# Reading a Helical Interface, One Round at a Time

## The two partners and the site

Our target is a UPF0058 family protein from Natrialbaceae, and the sequence shown may be one domain of it.

Target sequence: MRKQELIHLHALAVELRKDVTEHETVPPDAFEEYDRYGIAPTSIHYNKPRHKESLLLLLDGICRTVGRPPTQDLPDGMR

The binder is a 90-residue minibinder.

Starting binder sequence: SLAQERLLRRILGGSRRDLRTGRQIFRLIVRRVALAGAGNPADRAEIARTHREIVRFIKKASRAVKHFVAQLIILIIPEAEAQPNDDDDQ

The two are predicted to dock like this:
């Protein structure tokens, strides 16, 4: 896969993250590794393996968010 | 492609509406990736239009369709690919 193709998929995954984080309850650490890795689709100076790893971290966070049943807040009365 | 069709049916097979939406998004993603790989500056407007179309479908999509999109992108990326410039041991 070419670097340009990875970057376009990375940009699409960023849009998917925006949508799912707006509409779903996000697990607390779902995107922590992606955000710490610090590579965005616009980070054109990083090589293809770096963009691939960043994209996989982002997709993992997305799948942890939407690949699970919808969660509800814990009942307040049972803390 | 066959793996992609199997993924589509596994995640979305419970809803004809989700299957239809998933196929439309799948087709658009494949188109955008192909245009990006060709690198032709004349395709820039179509790449942007295709991106906006995909985002529009995502915003209206069910949770299952959004999950399919994430899994599809994972599937498109070659597993175990780690080499720059595509000189790995495919």
């Amino acid at each position: 896969m070419r670097k340009q193709e990875l970057i376009h998929l990375h940009a699409l995954a960023v849009e998917l993250r925006k949508d799912v984080t707006e509409h779903e309850t996000v697990p607390p650490d779902a995107f922590e590794e992606y955000d710490r890795y610090g590579i965005a689709p616009t980070s054109i100076h990083y090589n293809k393996p770096r963009h691939k790893e960043s994209l996989l971290l982002l997709l993992d966070g997305i799948c942890r968010t939407v690949g699970r049943p919808p969660t509800q807040d814990l009942p307040d009365g049972m803390r | 492609s066959l793996a992609q069709e199997r993924l589509l049916r596994r995640i979305l097979g419970g809803s004809r509406r989700d299957l239809r939406t998933g196929r439309q998004i799948f087709r658009l993603i494949v188109r955008r990736v192909a245009l990006a790989g060709a690198g032709n500056p004349a395709d820039r407007a179509e790449i942007a239009r295709t991106h906006r179309e995909i985002v529009r479908f995502i915003k209206k999509a069910s949770r299952a369709v959004k999950h399919f999109v994430a899994q599809l992108i994972i599937l498109i990326i070659p597993e175990a690919e780690a080499q720059p410039n595509d000189d790995d041991d495919q």

Everything here, structures and outcomes alike, is computed by a model; nothing has been measured at the bench.

Look at the target's site first. Two helical stretches supply most of it. Leu6, Leu9, Leu12 and Leu16 line one; Leu55, Leu56, Leu59 and Ile62 line the other. Charged residues sit among them: Glu5, Glu15, Asp19, Lys48 and Lys52, with Glu24 in a nearby loop. The binder meets this surface with helices 2, 3 and 4 and its C-terminal loop.

In each round, two edits go into the parent sequence, meaning the best design so far. Hear the edits, make your guess, then listen for the outcome.

## Helix 4 and the target's Glu24 corner

The first round puts aspartate in place of Val55 and tyrosine in place of Arg63. Val55, on binder helix 3, packs against target Glu15. Arg63, on helix 4, forms a salt bridge with target Glu24, packs on Glu24 and Val66, and hydrogen-bonds to the backbone of Thr65. The pair is predicted to destabilize the complex by a large margin, so the parent sequence stays. Asp55 now sits near Glu15, while Tyr63 keeps only Glu24, through packing and a hydrogen bond. Like charges repel, so Asp55 is a plausible part of the cost, though the round cannot separate the two edits.

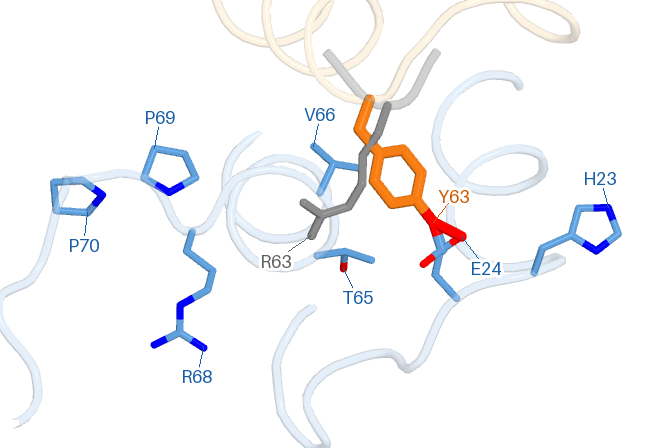
Close-up of tyrosine in place of Arg63, with the old side chain gray, the new one orange, and target residues His23, Glu24, Thr65, Val66, Arg68, Pro69 and Pro70 blue. Each close-up shows one of several predicted models, with close polar atoms joined by dashes; the text follows the consensus of the predictions, so the two can differ.

Next, tyrosine goes in place of His67 and glycine in place of Ala80. His67, on helix 4, rests on target Cys63 and Gly67; Ala80, in the C-terminal loop, only grazes Lys52. This version ranks higher in the predictions and becomes the new parent sequence. Tyr67 keeps both old contacts and adds Val66, while Gly80 still just grazes Lys52. The larger aromatic ring probably covers more of the target here, but the glycine came along with it.

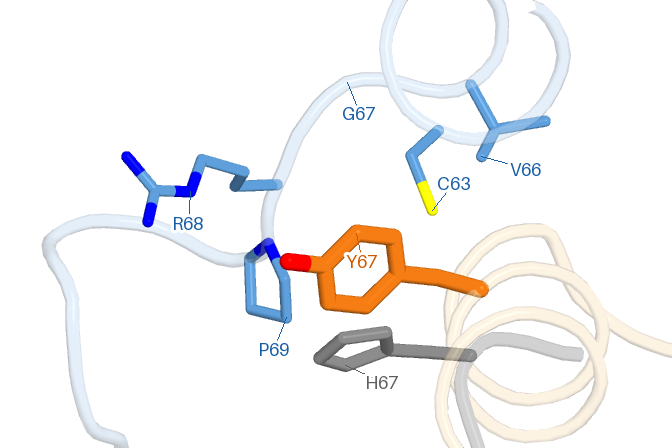
Close-up of tyrosine in place of His67, with target residues Cys63, Val66, Gly67, Arg68 and Pro69.

The following round has tyrosine in place of Ser15 and leucine in place of Ile74. Ser15 lies in a loop with no lasting contact to the target; Ile74, on helix 4, packs on target Leu59. The model ranks the result lower, and the parent sequence is kept. Tyr15 finds no lasting partner either, and Leu74 still packs on Leu59. Nearby, binder Gln71 loses its packing on Cys63. These contacts don't give a clear reason for the drop.

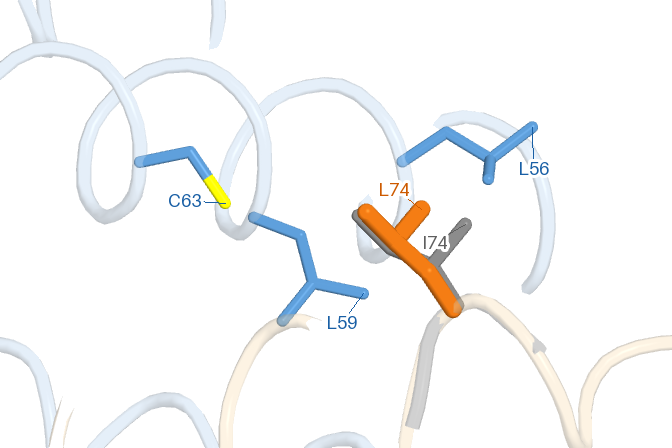
Close-up of leucine in place of Ile74, with target residues Leu56, Leu59 and Cys63.

## Helices 2 and 3 along the target's first helix

Now tryptophan goes in place of Val33, and glutamine in place of Pro84. Val33, on helix 2, packs on target Glu5 and Leu9; Pro84, in the C-terminal loop, brushes Pro49. Together they are predicted to destabilize the complex, and the parent sequence holds. Trp33 gains Met1 and a hydrogen bond to Glu5 but gives up Leu9. Gln84 packs on Met1 and hydrogen-bonds to its backbone, yet binder Pro78 loses both its packing on Met1 and its backbone hydrogen bond to Lys52. Tryptophan is far bulkier than valine, so it may be too large for this spot.

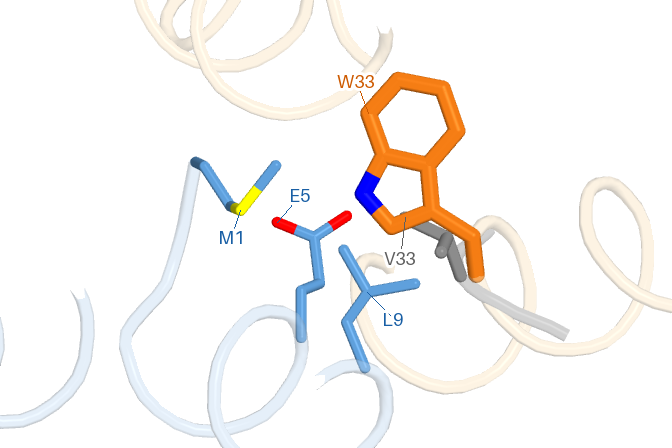
Close-up of tryptophan in place of Val33, with target residues Met1, Glu5 and Leu9.

Phenylalanine in place of His51 comes next, with asparagine in place of Asp86. His51, on helix 3, lightly touches target Ala11, Leu12 and Glu15. Asp86, in the C-terminal loop, does the same with Asn47 and Lys48. The predicted ranking hardly moves, so the parent sequence carries on unchanged. Phe51 packs more firmly on the same three residues, and Asn86 makes only light contact with Met1 and Lys48. More aromatic packing, then, does not show up as a predicted gain in this pairing.

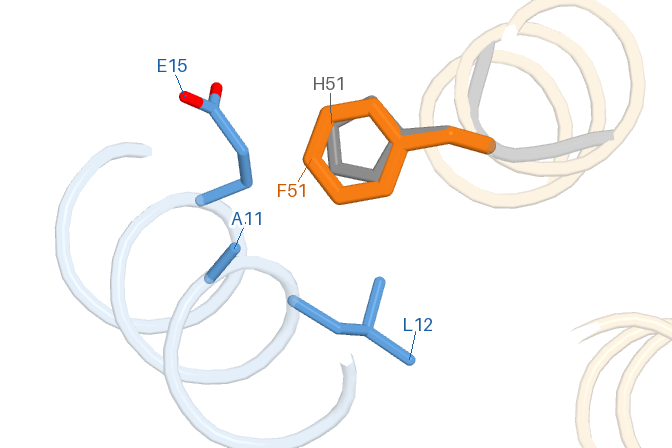
Close-up of phenylalanine in place of His51, with target residues Ala11, Leu12 and Glu15.

In this round valine sits in place of Ile29 and leucine in place of Ala70. Ile29, on helix 2, packs on target Leu12; Ala70, on helix 4, lightly touches Leu16, Leu59, Ile62 and Cys63. The double edit ranks lower by prediction and is not carried forward. Leu70 does pack on Leu16, Ile62 and Cys63, but smaller Val29 only skims Leu9 and Leu12. Binder Lys66 loses its packing on Leu16 and Val20, and Tyr67 loses Cys63. The larger Leu70 may be crowding its neighbours, though either edit could be responsible.

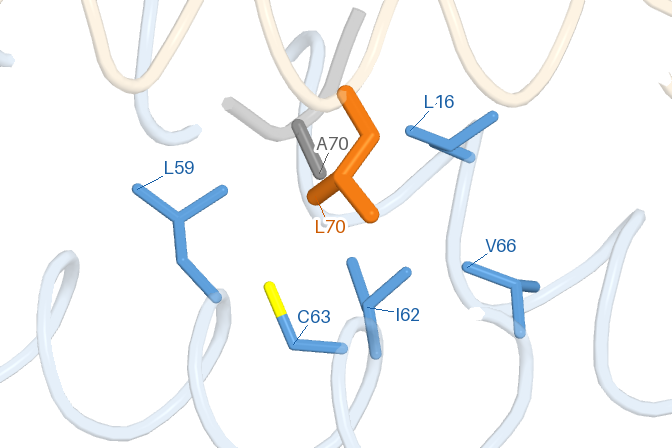
Close-up of leucine in place of Ala70, with target residues Leu16, Leu59, Ile62, Cys63 and Val66.

Two helix 2 positions change now: arginine in place of Leu19 and phenylalanine in place of Arg32. Leu19 has no lasting contact with the target. Arg32 packs on target His8 and hydrogen-bonds to both its side chain and its backbone. The model predicts a more stable complex, and this version becomes the parent sequence. Phe32 gives up those hydrogen bonds and packs on His8, Leu9 and Leu12, while Arg19 still touches nothing lasting. An apolar ring probably suits the two leucines better than a charged side chain does, although Arg19's share is untested.

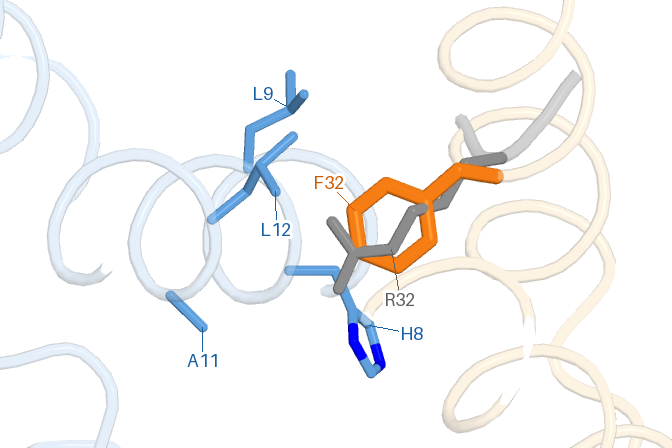
Close-up of phenylalanine in place of Arg32, with target residues His8, Leu9, Ala11 and Leu12.

## The leucine-rich middle and its edges

Leucine in place of Ile54 and aspartate in place of Tyr67 make up the next round. Ile54, on helix 3, packs on target Leu12; Tyr67 covers Cys63, Val66 and Gly67. The computed ranking is about level, and the parent sequence remains. Leu54 keeps Leu12, whereas Asp67 keeps only Val66. Ile58 picks up Leu12, which might offset some of that loss, but the contacts don't settle it.

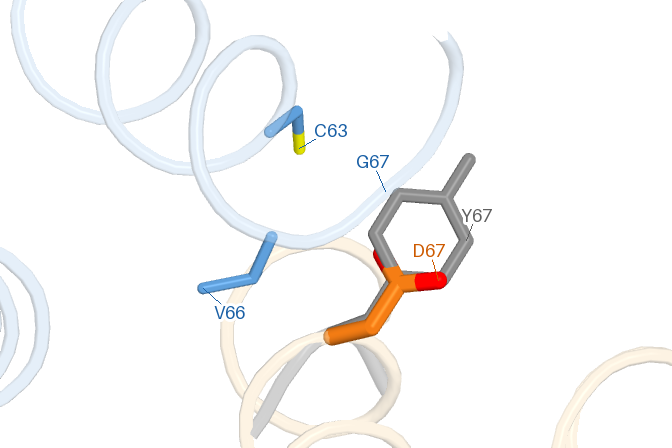
Close-up of aspartate in place of Tyr67, with target residues Cys63, Val66 and Gly67.

We return to Ile29, this time with leucine in its place, alongside serine in place of Ile47. Ile29 packs on target Leu12, and Ile47, on helix 3, packs on His8. Predicted stability is essentially unchanged, and the parent sequence stays put. Both contacts loosen: Leu29 skims Leu9 and Leu12, and Ser47 merely grazes His8. Leucine is as apolar as isoleucine and about the same size, which may be why position 29 accepts it.

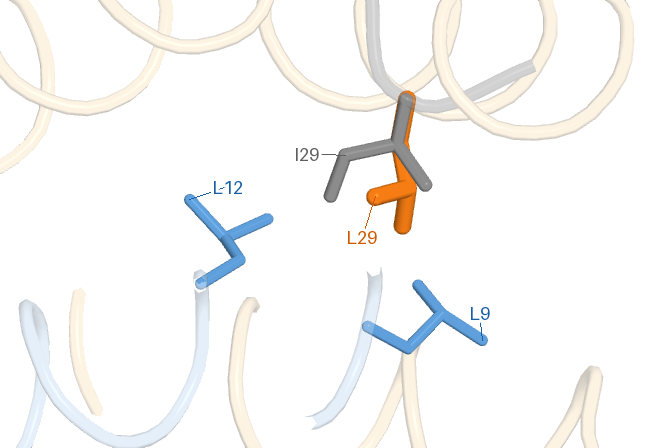
Close-up of leucine in place of Ile29, with target residues Leu9 and Leu12.

Two more isoleucines come up, with leucine in place of both Ile58 and Ile73. Ile58, on helix 3, packs on target Leu16 and Asp19; Ile73, on helix 4, packs on Leu9 and Leu59. The model sees no real difference, so the parent sequence is retained. Leu58 keeps Leu16 and Leu73 keeps Leu59, each losing its other partner. Swapping one apolar side chain for another of similar size probably preserves most of what matters.

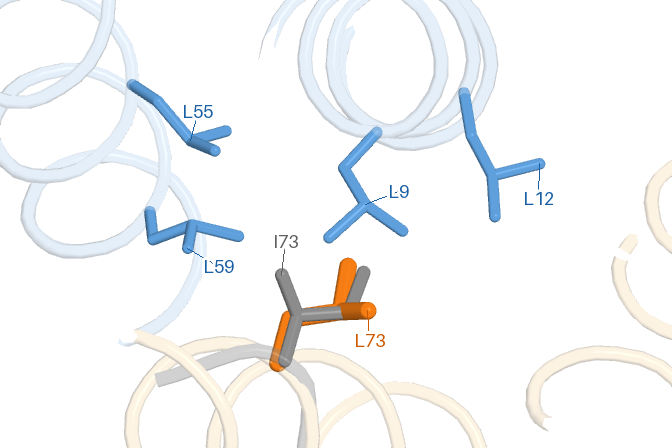
Close-up of leucine in place of Ile73, with target residues Leu9, Leu12, Leu55 and Leu59.

## Around His8, and out to Lys48

Methionine now goes in place of Phe32, and asparagine in place of Asp86. In this parent sequence, Phe32 packs on target His8, Leu9 and Leu12, and Asp86 forms a salt bridge with Lys48. The outcome is a predicted tie, and the parent sequence continues. Met32 still packs on His8 and Leu12, while Asn86 makes no lasting contact. Methionine is also sizeable and apolar, a likely reason it can stand in for the ring.

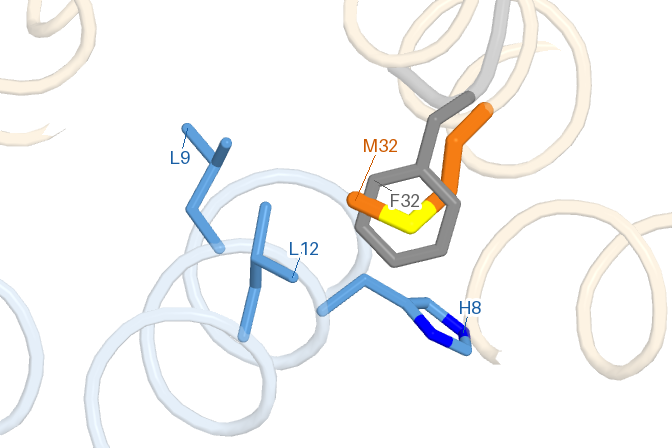
Close-up of methionine in place of Phe32, with target residues His8, Leu9 and Leu12.

The same position then takes tyrosine in place of Phe32, with lysine in place of Glu81. Glu81, in the C-terminal loop, has no lasting target contact. Again the prediction is roughly even, and the parent sequence is kept. Tyr32 packs on His8 and Leu12 and hydrogen-bonds to the backbone of His8; Lys81 only grazes Lys52. Tyrosine keeps an aromatic ring, and its new hydrogen bond may make up for losing Leu9.

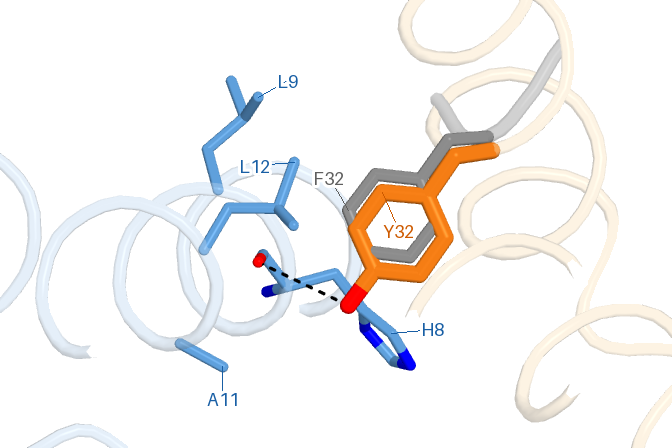
Close-up of tyrosine in place of Phe32, with target residues His8, Leu9, Ala11 and Leu12.

Back on helix 4, valine goes in place of Ile74, while lysine goes in place of Asp88 near the C-terminus. Ile74 packs on target Leu59, and Asp88 lightly touches Lys48. Predicted binding stays about where it was, and so does the parent sequence. Val74 still packs on Leu59; Lys88 has no lasting contact. Valine is smaller but equally apolar, which probably suffices beside a leucine.

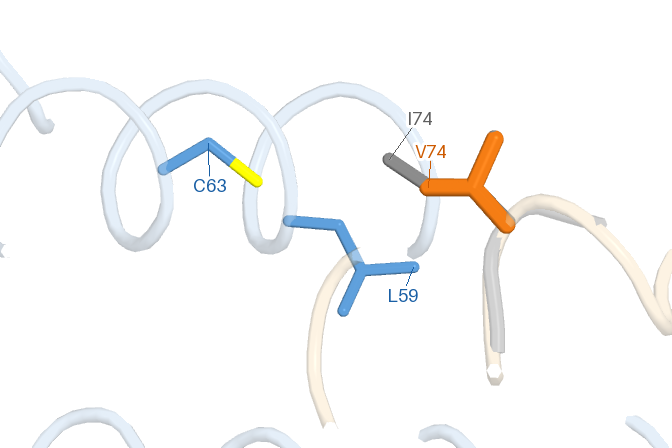
Close-up of valine in place of Ile74, with target residues Leu59 and Cys63.

## Glu15, Lys48 and Glu24 revisited

Phenylalanine in place of Val55 is paired with isoleucine in place of Tyr67. Val55 packs on target Glu15, and Tyr67 on Cys63, Val66 and Gly67. The pair is predicted to weaken the complex, and the parent sequence survives. Phe55 reaches Leu12, Glu15 and Leu16, while Ile67 loses Cys63. Phenylalanine's extra bulk may disturb helix 3's fit, but the contacts don't prove it, and the two edits remain entangled.

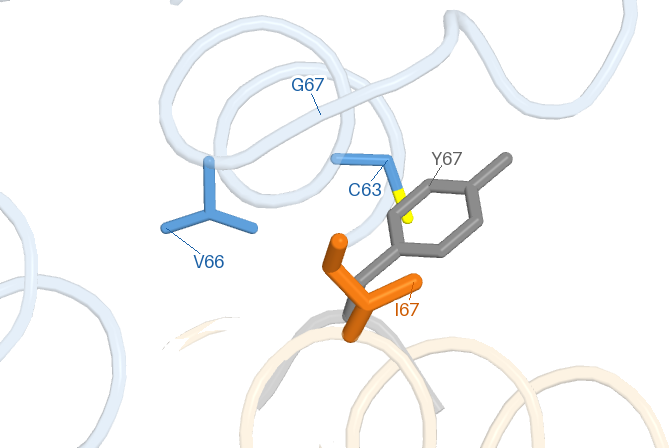
Close-up of isoleucine in place of Tyr67, with target residues Cys63, Val66 and Gly67.

Glutamate then goes in place of both Arg10 and Asp86. Arg10, on helix 1, has no lasting target contact; Asp86 holds its salt bridge with Lys48. The computed result is close to even, with the parent sequence unchanged. Glu10 remains without a partner, and Glu86 only grazes Lys48. The charge is the same, but the salt bridge is gone, which suggests that this bridge contributes little.

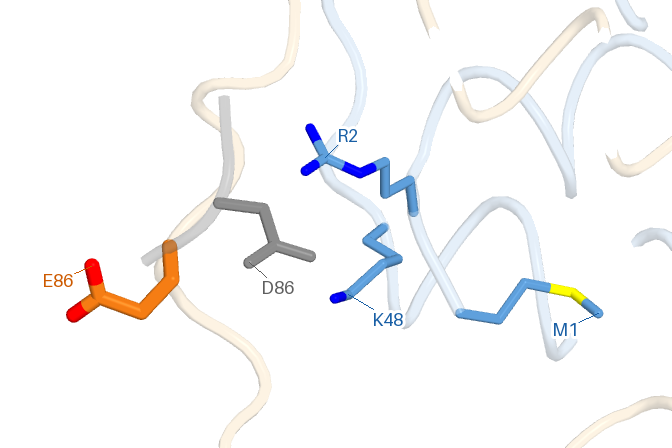
Close-up of glutamate in place of Asp86, with target residues Met1, Arg2 and Lys48.

Glutamate also goes in place of both Arg63 and Gln71 on helix 4. Arg63 forms a salt bridge with target Glu24, packs on Glu24 and Val66, and hydrogen-bonds to the backbone of Val66; Gln71 packs on Cys63. The model places this version level with the parent sequence, which is kept. Glu63 still packs on Glu24 and Val66 despite the like charge, and Glu71 still packs on Cys63. One might expect repulsion to cost something, and the contacts don't explain why it doesn't.

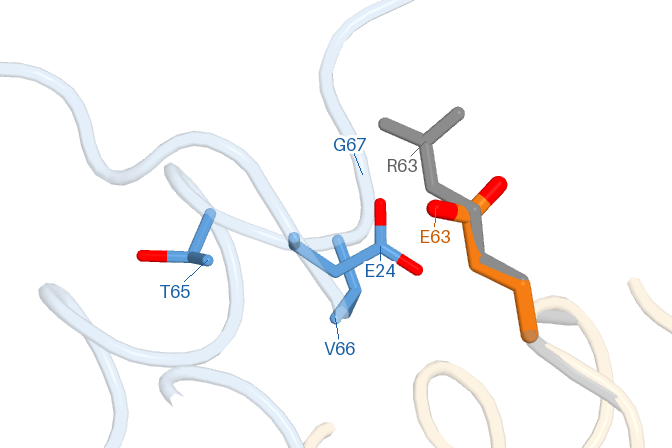
Close-up of glutamate in place of Arg63, with target residues Glu24, Thr65, Val66 and Gly67.

## The whole interface

The best design overall is the one carrying Arg19, Phe32, Tyr67 and Gly80. It is predicted to rank far above the starting design.

Final binder sequence: SLAQERLLRRILGGSRRDRRTGRQIFRLIVRFVALAGAGNPADRAEIARTHREIVRFIKKASRAVKYFVAQLIILIIPEGEAQPNDDDDQ

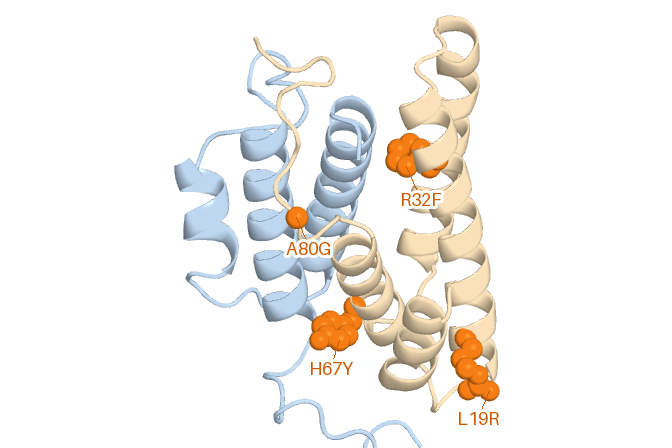
The whole final complex, target pale blue and binder pale orange, with the side chains that differ from the start shown as orange spheres.

## What this target wants from a binder

The predictions favor an apolar face across the target's leucines. Positions 29, 54, 58, 73 and 74 carry it, using medium-sized aliphatic side chains. Leucine is tolerated at 29, 54, 58 and 73, and valine at 74. Valine at 29 and leucine at 74 each appear in a lower-ranking pair, so neither is cleared or condemned.

Position 32, facing His8 and Leu12, favors a sizeable, largely apolar side chain. Phenylalanine, methionine and tyrosine rank about alike, and the step away from arginine came with a predicted gain, shared with Arg19. At position 67, tyrosine arrived with a gain, yet aspartate ranks level in another pair, so an aromatic there is helpful at most, not essential.

Be wary of aspartate at position 55, beside Glu15, and of large side chains at 33, 55 and 70. Each appeared in a lower-ranking pair, so the caution is provisional. Finally, don't lean too hard on single salt bridges at the rim: changes that remove those to Lys48 and Glu24 can leave the predicted ranking about where it was.